A proline lodged in a helix is the most distinctive residue of this site on a DUF1330 domain-containing protein from Gammaproteobacteria. Its ring lies among alanines, leucines, glutamines and acidic side chains, on a helical surface that faces the binder, a nanobody of 113 residues. The structures here are models, and every verdict on binding is a prediction drawn from them, not a measurement.

Target sequence: MAAYAIVDVHIFDIADYLDYQQALGPLLREAGARYLARGGEFEVFAGHMQPERLIILEFPSHDRLRQFFQGDDYQALLPQQEACCRACVIGVSGLPEPTLP

Starting nanobody: QVQLQESGGGLVQPGGSLRLSCAASGTDISINVMGWYRQAPGKERELVASIFGDRPAYYAESVEGRFTISRDNVKNTLYLQMNSLKPEDTAMYYCRDVTRLSWGQGTQVTVSS

Structure prediction before any mutation:
Amino acid sequence: MAAYAIVDVHIFDIADYLDYQQALGPLLREAGARYLARGGEFEVFAGHMQPERLIILEFPSHDRLRQFFQGDDYQALLPQQEACCRACVIGVSGLPEPTLP
Amino acid sequence: QVQLQESGGGLVQPGGSLRLSCAASGTDISINVMGWYRQAPGKERELVASIFGDRPAYYAESVEGRFTISRDNVKNTLYLQMNSLKPEDTAMYYCRDVTRLSWGQGTQVTVSS
Repeated sequence: MAAYAIVDVHIFDIADYLDYQQALGPLLREAGARYLARGGEFEVFAGHMQPERLIILEFPSHDRLRQFFQGDDYQALLPQQEACCRACVIGVSGLPEPTLP
Repeated sequence: QVQLQESGGGLVQPGGSLRLSCAASGTDISINVMGWYRQAPGKERELVASIFGDRPAYYAESVEGRFTISRDNVKNTLYLQMNSLKPEDTAMYYCRDVTRLSWGQGTQVTVSS
């Protein structure tokens, strides 16, 4: 059952962010993640949210998502991440497989 | 081709100190994320510390306050100063260029009980 990381990234150094993204990509791929949304156009239809850059990542399971964000590879990159941006990350389990005919 | 050569491991008594070195070639450690990892027998390899640019280093909770990661960009060499060593620090220690996804061969640290 898939799980999803919802990420809001506040970038304060664009060039360093691109370098960070280049380092992060292979690690996400090894974790089985794929992008569903990556900084595309967004609209706020209600409430007072002020996201800057929204990313949605799909992981094979909540356990795989948790292992990545609590894992050594992600932690090793934190000094590089902190040089360029601040990220808010939540993980949410996907729906169980449909049982409808 | 990235090459990472660790040295400085050995046998030490509890409470003692060691300084590990990792000489790098084929990569520029001044612009990469560099890390030290360790693997105890029967366990998975785990991150000990990482460093990038002039940012505060990351440390695993189990070693924070006792270990210090540093580097010499002129010598292209990464270091791990390990103080107040405990038997549970016994492991093979690996240097890693995290940006280049490259590993060293490791150096053994044994803390006698």

Numbering runs sequentially along each chain, without an antibody scheme. In the starting model, the nanobody's CDR2 loop covers the target's proline, P79, and its neighbors. Nanobody V33 in CDR1 and V98 in CDR3 meet target L77, framework residue L47 hydrogen-bonds through the backbone to target D72, and nanobody R96 forms a salt bridge with target D73. Every change below is made in the nanobody, on the best design so far.

## Variant 1: R55H and Y58L

Both positions lie in CDR2. R55 rests against the target's P79, E82 and A83, while Y58 covers Q75 and P79 and hydrogen-bonds to Q75. The pair is predicted to destabilize the complex greatly, and no reliable binding pose emerges. Histidine is shorter than arginine and leucine has no hydroxyl, but either change could be responsible.

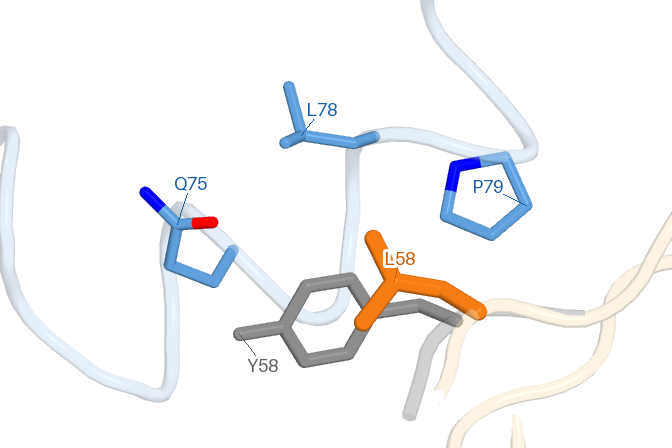
Y58L is shown near Q75, L78 and P79, with the old side chain in gray, the new one in orange and target residues in blue. Only one of the repeated predictions is pictured each time, with dashes for its possible hydrogen bonds; the discussion ignores those that don't recur across predictions.

## Variant 2: S50N

S50, in CDR2, touches the target's A76 and hydrogen-bonds to its backbone. Asparagine here is predicted to destabilize the complex severely, leaving the nanobody without a convincing placement. An amide can also donate a hydrogen bond, but it probably needs more room than this close approach to the helix allows.

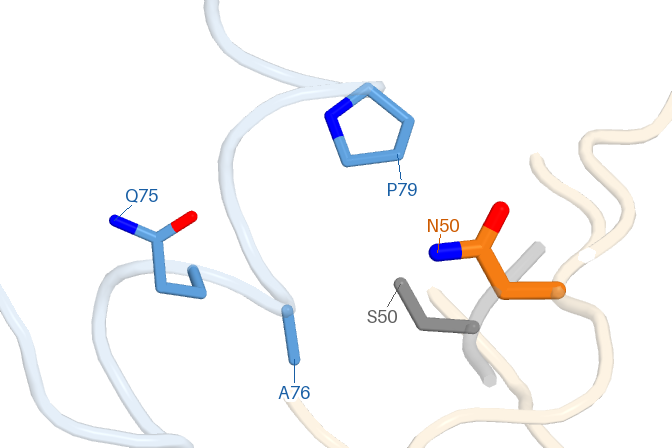
S50N is shown with target residues Q75, A76 and P79.

## Variant 3: F52H and Y58R

The ring of F52, also in CDR2, lies over the target's P79, Q80 and A83, and Y58 meets Q75 and P79. Replacing both is predicted to cause a large destabilization, with no dependable pose. Polar histidine may suit proline and alanine less well than phenylalanine does, though its effect cannot be separated from that of Y58R.

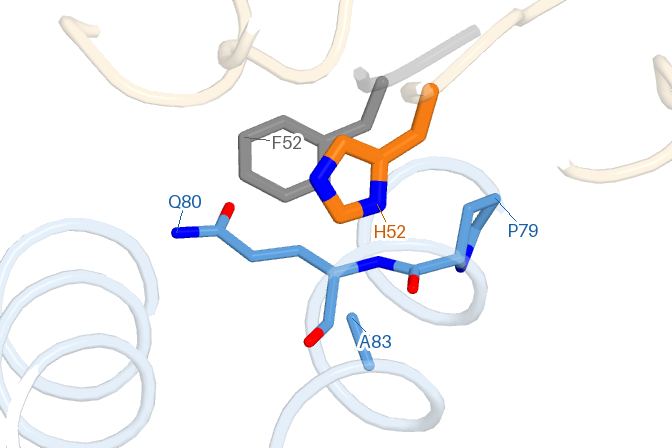
F52H is shown beside target residues P79, Q80 and A83.

## Variant 4: Y58L and L101T

Y58 again gives up its ring and hydroxyl at the target's Q75 and P79, while L101 in CDR3 only grazes P26 and L27. The complex is predicted to be far less stable, and the model settles on no clear arrangement. Y58L, shared with variant 1, is the likelier cause, although it has not been tried alone.

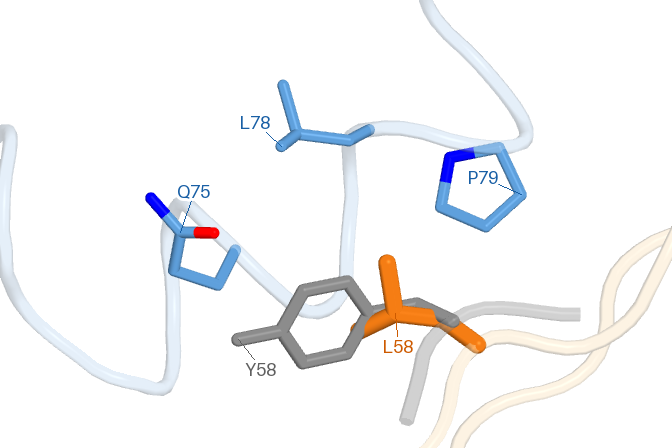
Y58L is shown against target residues Q75, L78 and P79.

## Variant 5: R55N and Y58R

These changes replace two CDR2 residues that touch the target's P79, one also reaching E82 and A83 and the other Q75. They are predicted to destabilize the complex strongly. With no trustworthy pose to inspect, the shorter reach of asparagine and the loss of the tyrosine are both possible explanations.

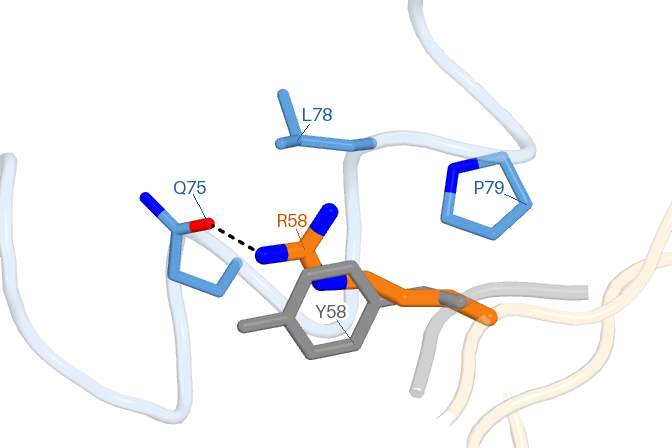
Y58R is shown with target residues Q75, L78 and P79.

## Variant 6: F52I and Y58F

F52 covers the target's P79, Q80 and A83, and the hydroxyl of Y58 is the likely partner of Q75. Although both replacements look conservative, the variant is predicted to destabilize the complex greatly and yields no reliable pose. Branched isoleucine may fit poorly where a flat ring lay, or the hydrogen bond to Q75 may be missed.

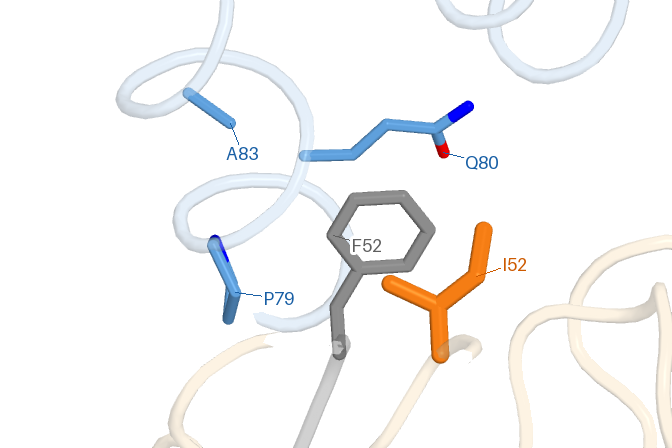
F52I is shown next to target residues P79, Q80 and A83.

## Variant 7: R55V

Here R55, which stretches along the target's P79, E82 and A83, changes alone. Valine is predicted to destabilize the complex severely, and the nanobody's position becomes uncertain. A short side chain that branches near the backbone may be unable to reach this end of the site, or may disturb the loop.

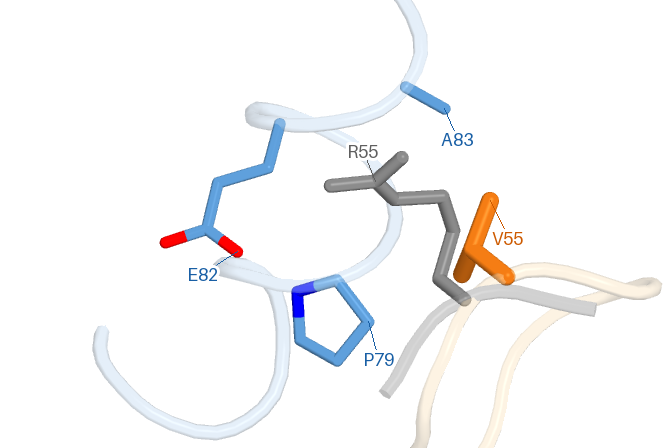
R55V is shown with target residues P79, E82 and A83.

## Variant 8: V33T

V33 in CDR1 touches the target's L77 and Q80. Threonine is predicted to stabilize the complex, and this variant becomes the best design so far. T33 keeps the contact with L77 and adds a hydrogen bond to Q80. Threonine has nearly the shape of valine, with a hydroxyl in place of one methyl group, so it plausibly serves both a nonpolar neighbor and a polar one.

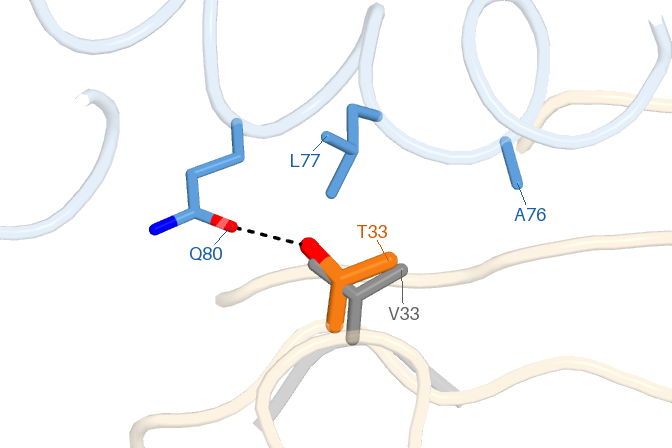
V33T is shown among target residues A76, L77 and Q80.

## Variant 9: S50V

With T33 in place, S50 still touches the target's A76 and bonds to its backbone. A large destabilization is predicted for valine, and no credible pose remains. Valine adds bulk and cannot form a side-chain hydrogen bond, either of which could matter so near the helix.

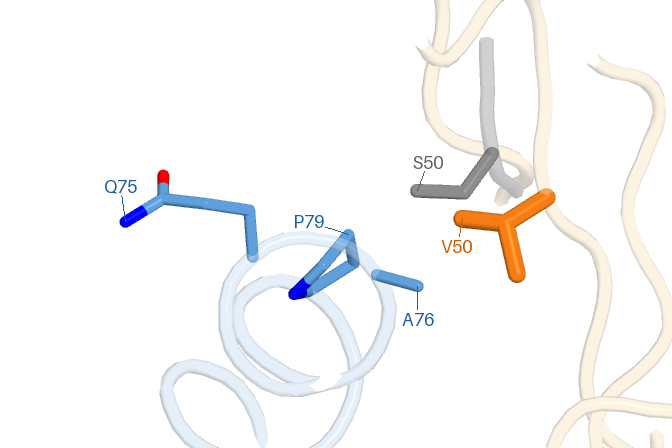
S50V is shown near target residues Q75, A76 and P79.

## Variant 10: R55Y and Y58K

R55 contacts the target's P79, E82 and A83, and Y58 lies against Q75 and P79, without a hydrogen bond in the current model. Together the changes are predicted to destabilize the complex, so neither is kept. Y55 retains only A83, K58 runs along Q75, L78 and P79, and nanobody Y37 gains a contact with target D72. Reduced coverage at position 55 may contribute, but the pair does not isolate it.

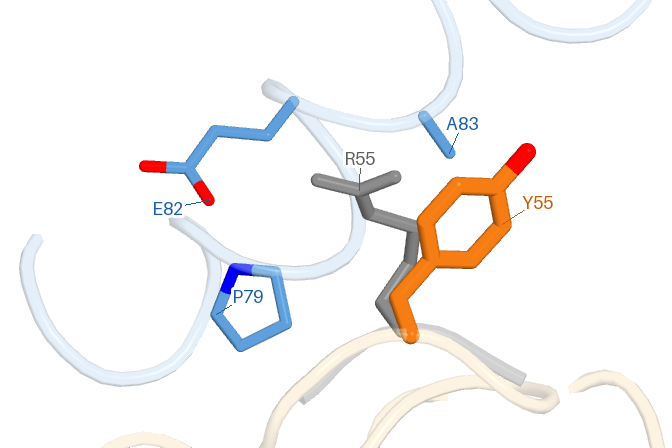
R55Y is shown beside target residues P79, E82 and A83.

## Variant 11: S50L and Y58L

Leucine replaces both the serine bonded to the target's A76 and the tyrosine over Q75 and P79. This is predicted to destabilize the complex greatly, with no well-defined pose. Crowding at position 50 would agree with variants 2 and 9, though Y58L may add to the damage.

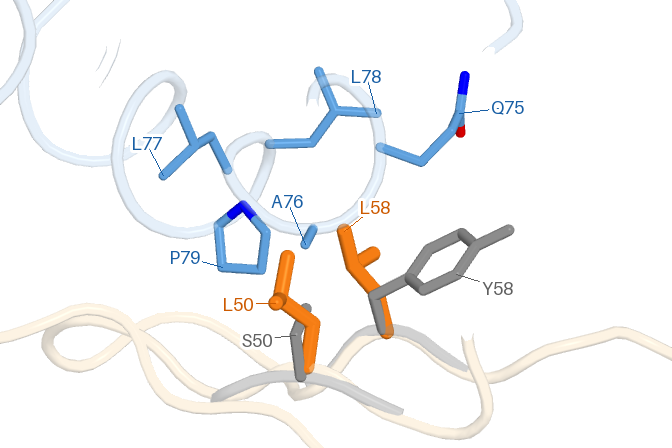
S50L and Y58L are laid onto the earlier design's pose, with target residues Q75, A76, L77, L78 and P79.

## Variant 12: T33V and T99S

T33 touches the target's L77 and hydrogen-bonds to Q80, while T99 in CDR3 only brushes A23 and Q80. The predicted result is a strongly destabilized complex with no reliable pose. Losing the bond to Q80 probably contributes. Yet the starting design holds a pose with V33, so T99S seems to matter too, for reasons its faint contacts do not explain.

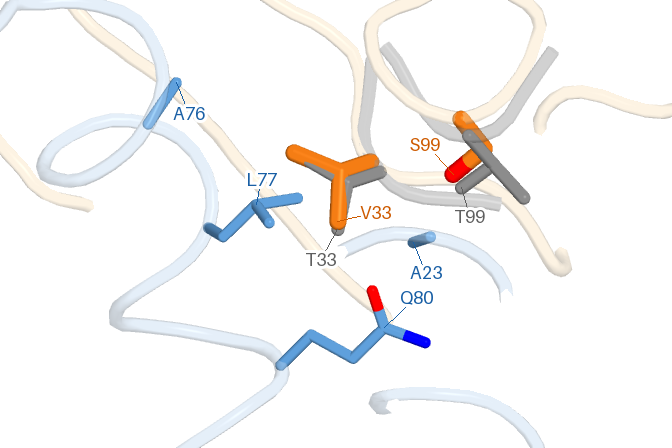
T33V and T99S are shown with target residues A23, A76, L77 and Q80.

## Variant 13: G53K and V98L

G53 in CDR2 has no lasting contact with the target, and V98 in CDR3 sits against A76 and L77. The pair is predicted to stabilize the complex, and both changes are carried forward. K53 forms a salt bridge with target D16 and L98 keeps both of valine's partners, while nanobody R55 loses touch with E82. The new charge pair and a fuller nonpolar fit are each plausible sources of the gain.

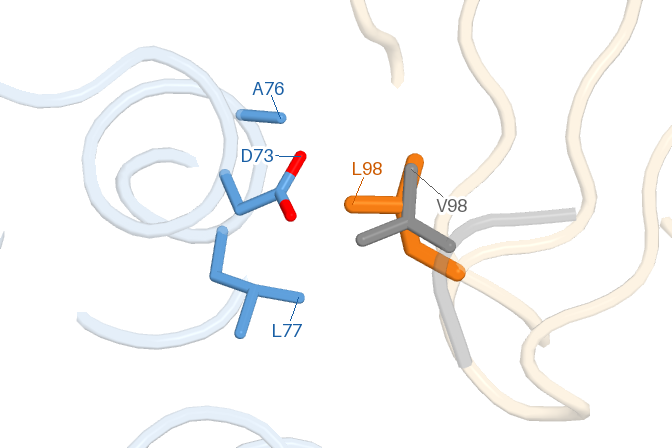
V98L is shown with target residues D73, A76 and L77.

## Variant 14: Y58K and L101A

In the best design so far, Y58 hydrogen-bonds to the target's Q75 and lies against Q75 and P79, while L101 touches P26. These changes are predicted to stabilize the complex further, and both are kept. K58 preserves the bond to Q75 and the contact with P79, whereas A101 makes no steady contact. Elsewhere in the nanobody, F52 gains target D16 and L47 loses Q75.

Lysine can apparently stand in for tyrosine, its carbon chain meeting the proline and its amino group the glutamine. Since Y58K also appears in variant 10, its value may depend on the accompanying changes.

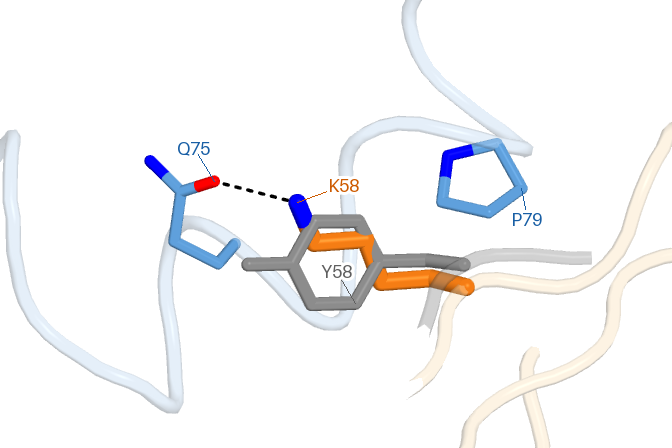
Y58K is shown against target residues Q75 and P79.

## Variant 15: T33V

This change alone removes the hydroxyl from T33, which bonds to the target's Q80 and touches L77. It is predicted to destabilize the complex greatly. V33 touches both residues without the hydrogen bond, and in the nanobody S50 loses its hold on A76 and F52 its contact with D16. A new salt bridge from R55 to target E82 and a contact from A101 to P26 do not compensate. The hydroxyl may therefore help to seat the wider interface.

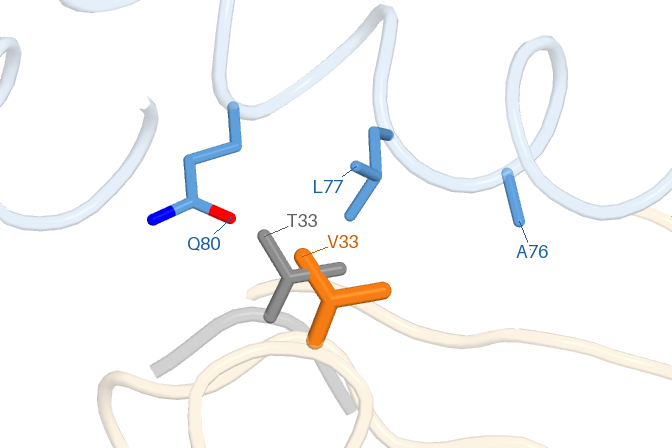
T33V is shown among target residues A76, L77 and Q80.

## Variant 16: L98I and R100Q

In CDR3, L98 covers the target's A76 and L77, while R100 has no regular partner. A large destabilization is predicted. I98 touches only L77, Q100 remains unengaged, and nanobody L47 regains target Q75. The lost A76 contact suggests a poorer shape match, though branching alone is no explanation, since valine reaches both residues. Removing the charge of R100 near an acidic surface could also matter.

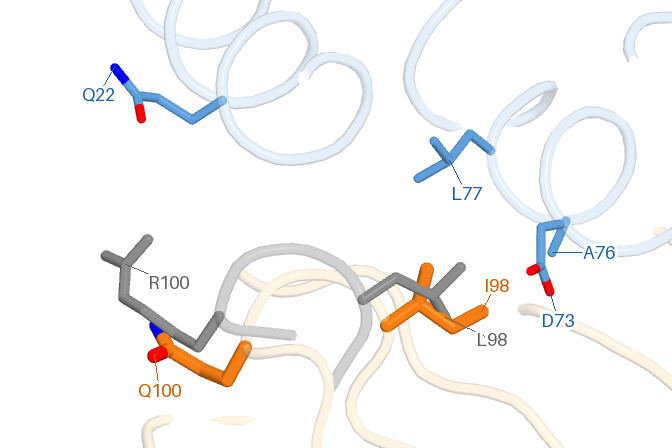
L98I and R100Q are shown with target residues Q22, D73, A76 and L77.

## Variant 17: S50L

S50, still bonded to the backbone of the target's A76, now changes to leucine alone. The change is predicted to destabilize the complex severely, and no convincing pose is found. As with asparagine and valine, the simplest reading is that a larger side chain cannot fit and reproduce serine's hydrogen bond.

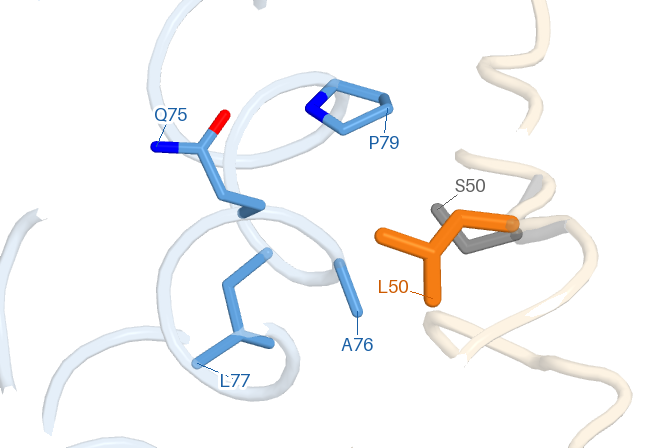
S50L is laid onto the earlier design's pose, with target residues Q75, A76, L77 and P79.

## Variant 18: R55F and T99I

R55 now touches the target's P79 and A83, and T99 touches D19. The pair is predicted to leave the stability of the complex essentially unchanged, and it is not adopted. F55 keeps only A83, I99 skims D19, A23, L77 and Q80, and nanobody L47 regains target Q75. Arginine thus seems dispensable in this setting, although the two changes could offset each other.

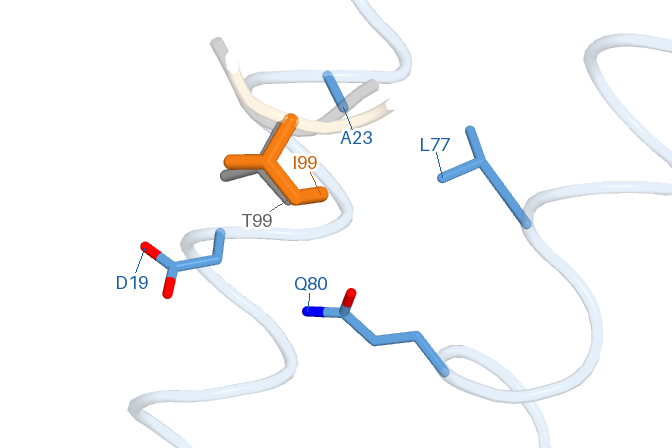
T99I is shown near target residues D19, A23, L77 and Q80.

## What the target wants from a binder

The best design overall is variant 14, which carries V33T, G53K, Y58K, V98L and L101A. It is predicted to form a far more stable complex than the starting nanobody, with moderate confidence in the modelled interface.

Final nanobody: QVQLQESGGGLVQPGGSLRLSCAASGTDISINTMGWYRQAPGKERELVASIFKDRPAKYAESVEGRFTISRDNVKNTLYLQMNSLKPEDTAMYYCRDLTRASWGQGTQVTVSS

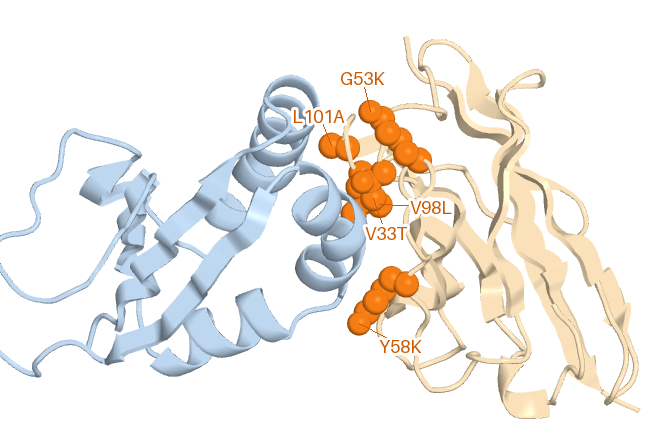
The whole final complex is shown with the target in pale blue, the binder in pale orange and the side chains that differ from the start as orange spheres.

The predictions favor small hydroxyl-bearing residues at the center of the interface: nanobody T33 to touch target L77 and bond to Q80, and S50 to bond to the backbone of A76. These preferences have the clearest support, because both positions were changed alone.

Around them, the models favor nonpolar cover, with nanobody L98 over target A76 and L77 and F52 over P79 and A83. Position 58 appears to suit a long side chain that touches P79 and bonds to Q75, as tyrosine and lysine can. Positive charges meet the acidic rim, nanobody K53 at target D16 and R96 at D73. The evidence for positions 52, 53, 58 and 98 comes only from paired changes, while R96 and the framework hydrogen bonds, from L47 to target D72 and Y37 to D73, were never tested.

The predictions argue against enlarging S50, removing the hydroxyl of T33, or shortening R55 to valine, which may leave A83 out of reach. With less certainty, they also disfavor replacing the F52 ring, putting leucine, arginine or phenylalanine at position 58, and exchanging L98 for isoleucine.